The target is regulatory protein RecX from Eubacteriales, possibly just one domain of it.

Target sequence: MMRRARDVQSPDLRTLSREELEEVYRKTLDLAAKLLSYRALSASALREKLIDKGCAEEAADYALAYLQEHGFQDDRKYAESTVRSYTRRGYGTLRIRQELRRRGIERDDADAVMEDCEPDLDAMLALLDKRLHGDLSDRKEVNKAVAALQRRGFLWEDIRRALNEYGASIDADFD

Starting nanobody, numbered sequentially along the chain: QVQLQESGGGLVQAGGSLRLSCAASGNTSRIFSMGWYRQAPGKEREFVAAILRSGLAKYADSVKGRFTISRDNAKNTVYLQMNSLKPEDTAVYYCASDDDDYWGQGTQVTVSS

Predicted structure:
Amino acid sequence: MMRRARDVQSPDLRTLSREELEEVYRKTLDLAAKLLSYRALSASALREKLIDKGCAEEAADYALAYLQEHGFQDDRKYAESTVRSYTRRGYGTLRIRQELRRRGIERDDADAVMEDCEPDLDAMLALLDKRLHGDLSDRKEVNKAVAALQRRGFLWEDIRRALNEYGASIDADFD
Amino acid sequence: QVQLQESGGGLVQAGGSLRLSCAASGNTSRIFSMGWYRQAPGKEREFVAAILRSGLAKYADSVKGRFTISRDNAKNTVYLQMNSLKPEDTAVYYCASDDDDYWGQGTQVTVSS
């Protein structure tokens, strides 16, 4: 059975001298900054990692506040980067919101960054063309293509717009 | 209590490079963060880059991809490598540490067309 990092004891901060307390806070901040140097983390994920490594909650909260105040940790920027990455990979709104939640991004930040998110029309058109090969007449195959787009997290209203655009491109080819 | 000394400024043509240095002296054992700010004539001082003791760095959007901050903790020295310089980068560059409590005197960077 693997030993959890949370089993490591931390000192009771109320019993420390001012100098000892300053050292605990400094060490916690150094660890937080080191963890962020390995990869970007949401505030909640970073806090959880600090607690798991035995840091006192008060010291973890101090470290987070310092890093946020000085711009080294920012959930909004982390969420923006996540949205950009998943959009580039061809995922739709529902999948992107699920990933933001999984990464610990609060609803307010997720809502703010998704407000400017536009679904990738080219990604949807590419998937439609791959499955349909320019043929919209087989309702069964169209329904399968729609289901595939829904599995990537696209909303029906976006899929409907993509179907309309795809159909228009086929009609233009009759020239 | 802490003194910061910038060096490496000068005149350079657009597209060129400069490397700024900032050496800290005095009671340096407590220095956690060091960074660079700049002030162009008639403008407010603006953030450029900062680096923590761990090596974690951040940059202003206007310099990302062109500037690199680095730190030698043994020498208490921070460097700013500035590449692909533009006339808009012309400013006095200031070194600062620990929540901007300590400031250097500044070094002039002038980028000509």

Every structure here is computed, and every verdict on binding comes from calculation rather than experiment.

Round 1: what happens when the nanobody goes from S to M at position 33 in CDR1 and S to E at position 54 in CDR2?

Prediction: The pair gives a better predicted binder and becomes the incumbent. S33 only grazed the target's Y66, whereas the longer, hydrophobic M33 reaches its H70 and F72. E54 trades the target's A33 for D30, despite their like charges. Added ring contact may explain the gain, but neither swap is tested alone.

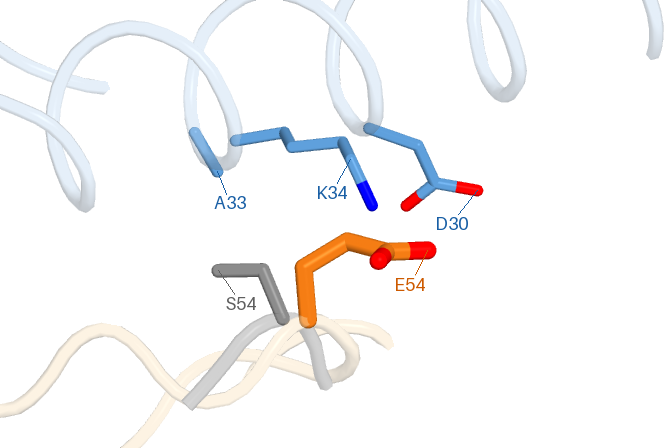
S to E at position 54 beside the target's D30, A33 and K34, with the old side chain gray, the new one orange and target residues blue. The close-ups each come from a single predicted structure, whose polar contacts are dashed; the discussion ignores those that don't recur across predictions.

Round 2: what about L to I at position 52 in CDR2, with E to S at position 54?

Prediction: This is a poorer predicted binder. I52 keeps the target's F72 and adds A33, while S54 moves from the target's D30 back to A33. Removing a like-charge pairing ought to help, so the contacts leave the loss unexplained.

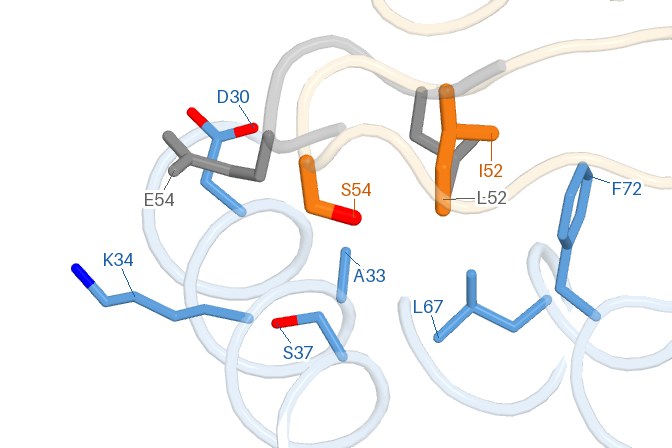
L to I at position 52 and E to S at position 54, near the target's D30, A33 and F72.

Round 3: does D to N at position 101 in CDR3 matter?

Prediction: It makes a better predicted binder, and N101 joins the incumbent. Neither residue touches the target consistently. Removing a charge from this acidic loop might help indirectly, but no contact accounts for the gain.

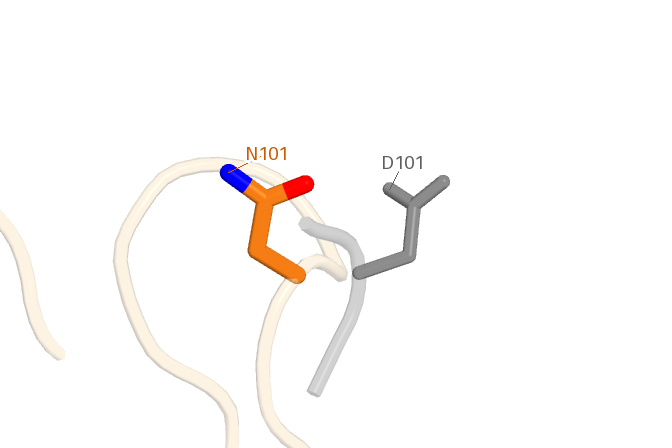
D to N at position 101, with no target residue close enough to draw.

Round 4: how does L to A at position 56 in CDR2 fare?

Prediction: The result is a poorer predicted binder. L56 lies against the target's helix at L36 and S37 and against F72 in a loop. Alanine only brushes A33, S37 and F72, probably leaving this largely nonpolar patch underfilled.

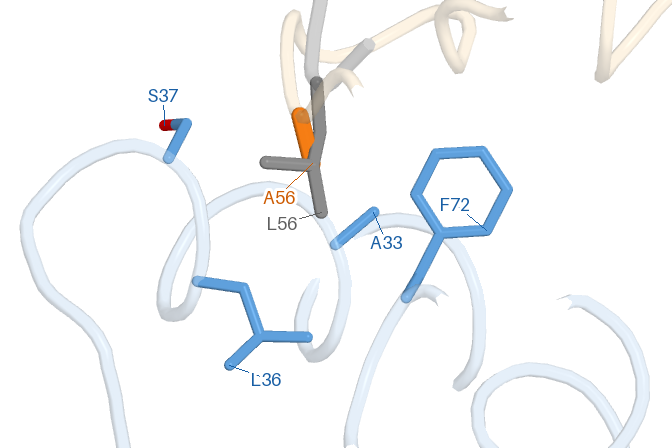
L to A at position 56, with the target's A33, L36, S37 and F72.

Round 5: what comes of A to F at position 50 in CDR2?

Prediction: The design is a far poorer predicted binder. A50 sits at the edge of contact with the target's F72, and with phenylalanine the complex cannot be modelled reliably. There may be no room for a ring.

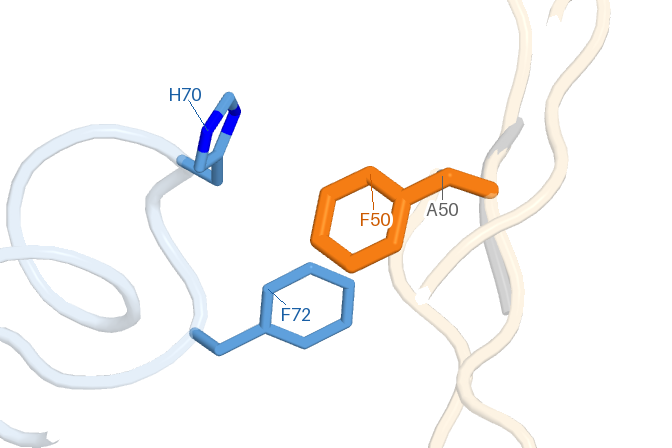
A to F at position 50, overlaid on the earlier pose near the target's H70 and F72.

Round 6: and L to H at position 56?

Prediction: Histidine yields a poorer predicted binder. It still meets the target's F72 but gives up L36 and S37. A flat, polar ring seems less able than leucine to span helix and loop.

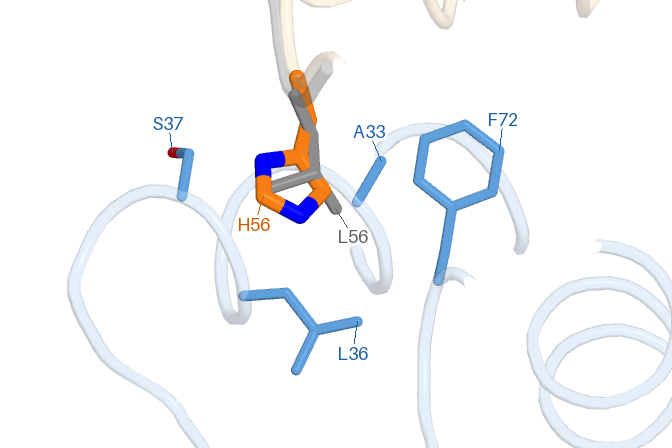
L to H at position 56, beside the target's A33, L36, S37 and F72.

Round 7: what if F to D at position 32 in CDR1 accompanies L to V at position 56?

Prediction: Together they make a far poorer predicted binder, with no dependable docked structure. F32 rested against the target's R26 and L29, and aspartate replaces that hydrophobic surface with a charge. Valine also shortens the reach of position 56. Either change could be responsible.

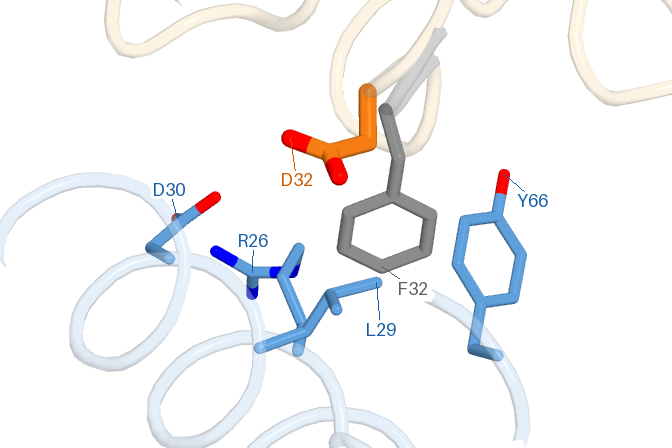
F to D at position 32, overlaid on the earlier pose with the target's R26, L29, D30 and Y66.

Round 8: how about L to I at position 56 with K to S at position 58, both in CDR2?

Prediction: This variant is a poorer predicted binder. I56 retains leucine's partners and adds the target's A33. S58 keeps lysine's hydrogen bond to the target's H70 backbone and adds one to G71. Elsewhere, the binder's R30 loses its salt bridge to the target's E22, while a new one links the binder's D61 to the target's K77. These mixed changes offer no clear explanation.

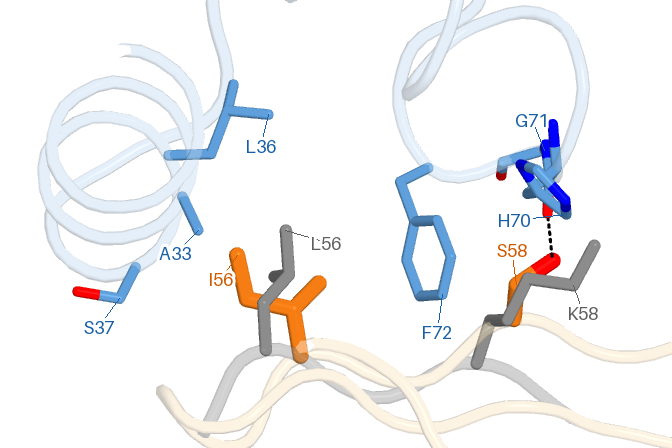
L to I at position 56 and K to S at position 58, with the target's L36, S37, H70, G71 and F72.

Round 9: what follows from R to S at position 30 and M to I at position 33, both in CDR1?

Prediction: A poorer predicted binder emerges. Serine cannot maintain R30's salt bridge to the target's E22, while I33 still touches the target's H70 and F72. The missing bridge or isoleucine's branched shape could matter, and this round cannot separate them.

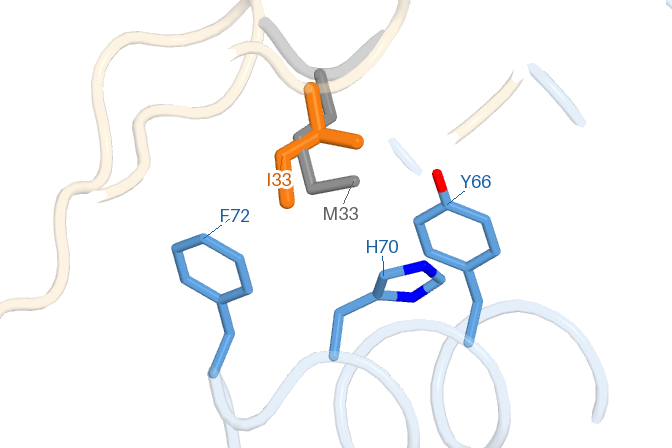
M to I at position 33, near the target's Y66, H70 and F72.

Round 10: what do M to W at position 33 and L to F at position 56 do?

Prediction: They produce a far poorer predicted binder. W33 keeps the target's F72 but loses H70, F56 touches the same residues as leucine, and the binder's R30 parts from the target's E22. Bulky rings on both residues flanking F72 may disturb the fit.

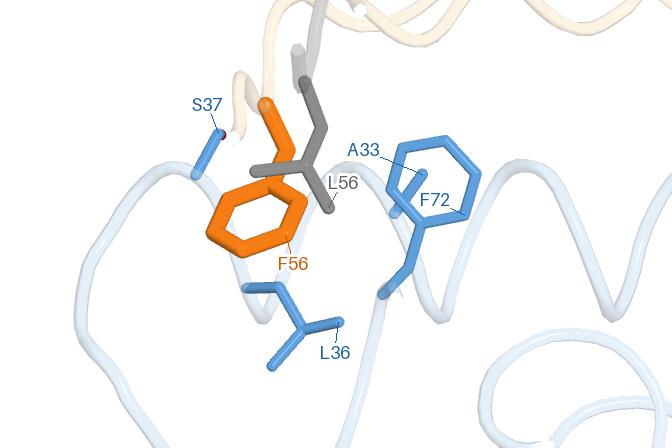
L to F at position 56, with the target's A33, L36, S37 and F72.

Round 11: how does E to W at position 54 turn out?

Prediction: It is a poorer predicted binder. E54 lay against the target's D30 and K34. Tryptophan keeps both, adds A33 and hydrogen bonds to D30, although the binder's R30 again loses the target's E22. Glutamate may suit the positive K34 better, but the contacts do not settle it.

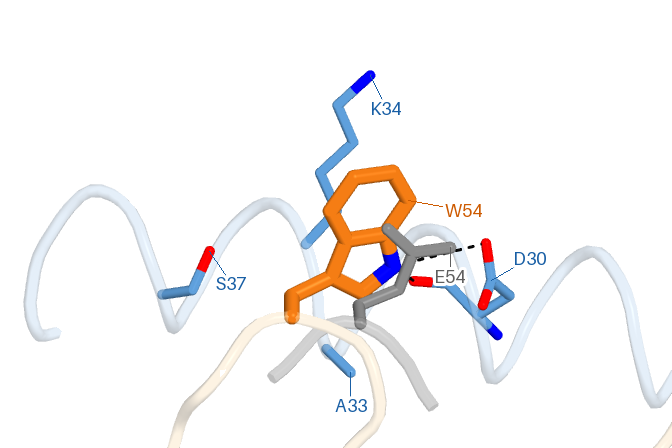
E to W at position 54, beside the target's D30, A33, K34 and S37.

Round 12: what is the effect of S to R at position 29 and R to K at position 30 in CDR1?

Prediction: This is about as good a predicted binder as the incumbent, which stays. S29 grazed the target's R26, and R29 now brings a like charge close to it. K30 drops the salt bridge to the target's E22, suggesting that the bridge is not essential.

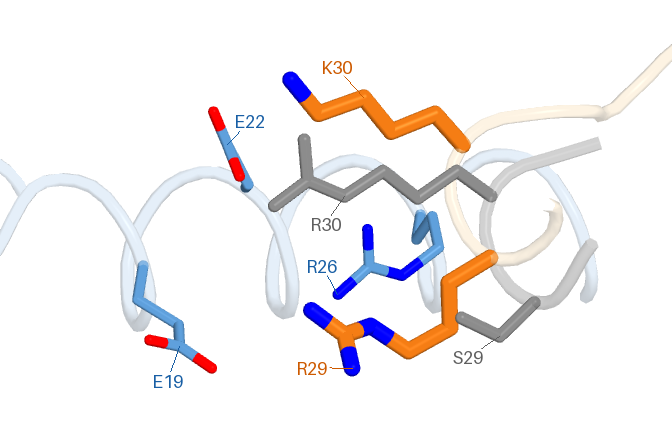
S to R at position 29 and R to K at position 30, near the target's E19, E22 and R26.

Round 13: what about F to L at position 32 with K to R at position 58?

Prediction: The combination is a better predicted binder and takes over as incumbent. L32 keeps the target's R26 and L29 and also meets Y66. R58 preserves lysine's hydrogen bond to the target's H70 backbone and its contact with G71 and F72. Leucine may nestle more snugly between the helices, though the credit belongs to the pair.

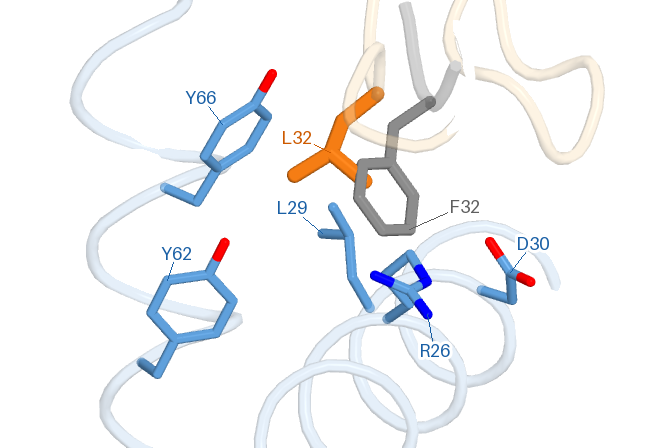
F to L at position 32, with the target's R26, L29, D30, Y62 and Y66.

Round 14: what happens with R to K at position 58 and D to T at position 98 in CDR3?

Prediction: The variant is a comparable predicted binder, so the incumbent remains. K58 holds the target's H70 backbone and F72 but slips off G71. T98 loses aspartate's hydrogen bond to the target's Y66, and the binder's neighboring D99 supplies one instead, perhaps compensating.

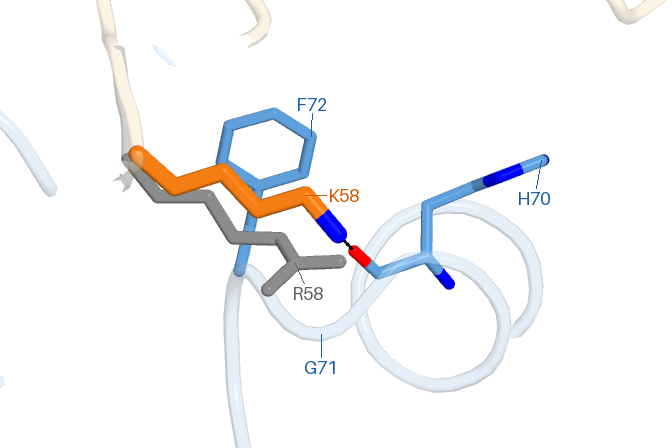
R to K at position 58, beside the target's H70, G71 and F72.

Round 15: how does L to I at position 56 do on its own?

Prediction: Isoleucine makes a poorer predicted binder. The incumbent's L56 touches the target's A33, L36, S37 and F72, while I56 keeps only L36 and F72. Since these side chains are isomers, shape probably matters here as well as hydrophobicity.

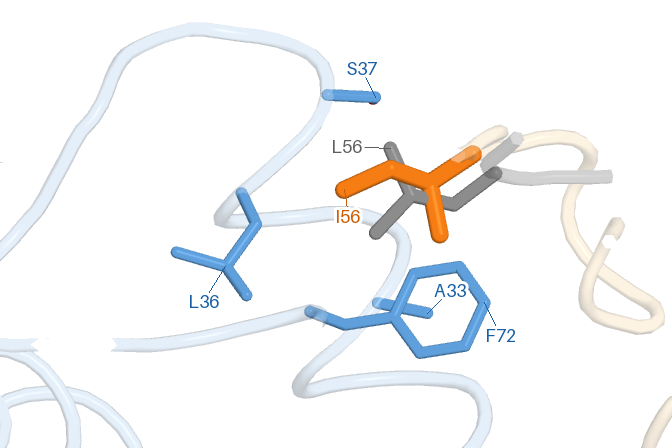
L to I at position 56, with the target's A33, L36, S37 and F72.

Round 16: what results from R to H at position 30 and R to L at position 58?

Prediction: This is a far poorer predicted binder, and its placement on the target is uncertain. The swaps remove the arginines that bridged to the target's E22 and hydrogen bonded to its H70 backbone. Leucine's side chain cannot donate such a bond, but the blame cannot be assigned to either swap alone.

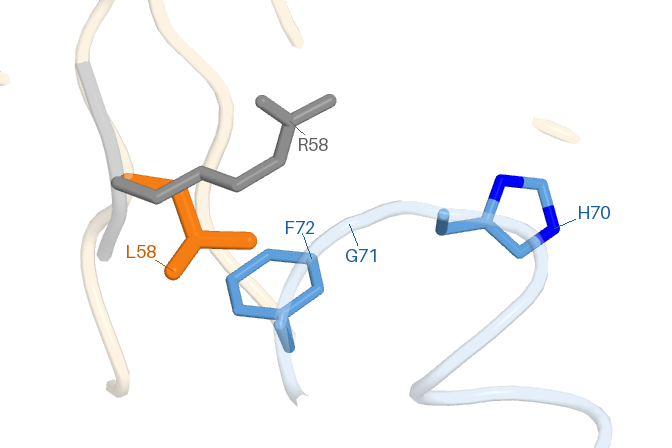
R to L at position 58, overlaid on the earlier pose near the target's H70, G71 and F72.

The best design is the incumbent from round 13, a far better predicted binder than the start, with a confidently modelled interface. It carries L32, M33, E54, R58 and N101.

Final sequence: QVQLQESGGGLVQAGGSLRLSCAASGNTSRILMMGWYRQAPGKEREFVAAILREGLARYADSVKGRFTISRDNAKNTVYLQMNSLKPEDTAVYYCASDDDNYWGQGTQVTVSS

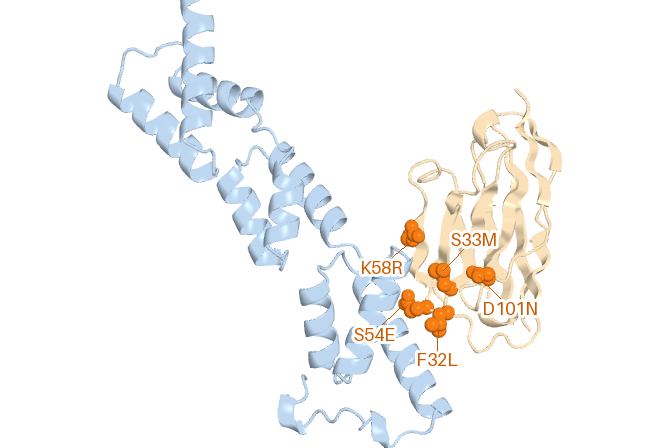
The final complex, with the target pale blue, the binder pale orange and side chains that differ from the start as orange spheres.

For this target, the predictions favor medium-sized hydrophobic side chains around its F72: the binder's M33, L52 and L56. Leucine at 56 has the strongest support, spanning the target's A33, L36, S37 and F72 and outperforming every replacement tried. The binder's L32 covers the target's R26, L29 and Y66.

Around that core, the predictions favor arginine or lysine at binder position 58 to reach the target's H70 backbone, glutamate at 54 near its K34, and asparagine over aspartate at 101. The binder's R53, never swapped, forms a salt bridge with the target's D30. The links from binder R30 to target E22 and binder D98 to target Y66 look more negotiable.

The predictions argue against large rings at binder positions 50 and 54 and, on evidence from paired swaps only, against tryptophan at 33, aspartate at 32 and leucine at 58. Extra contacts alone do not reliably make a better predicted binder.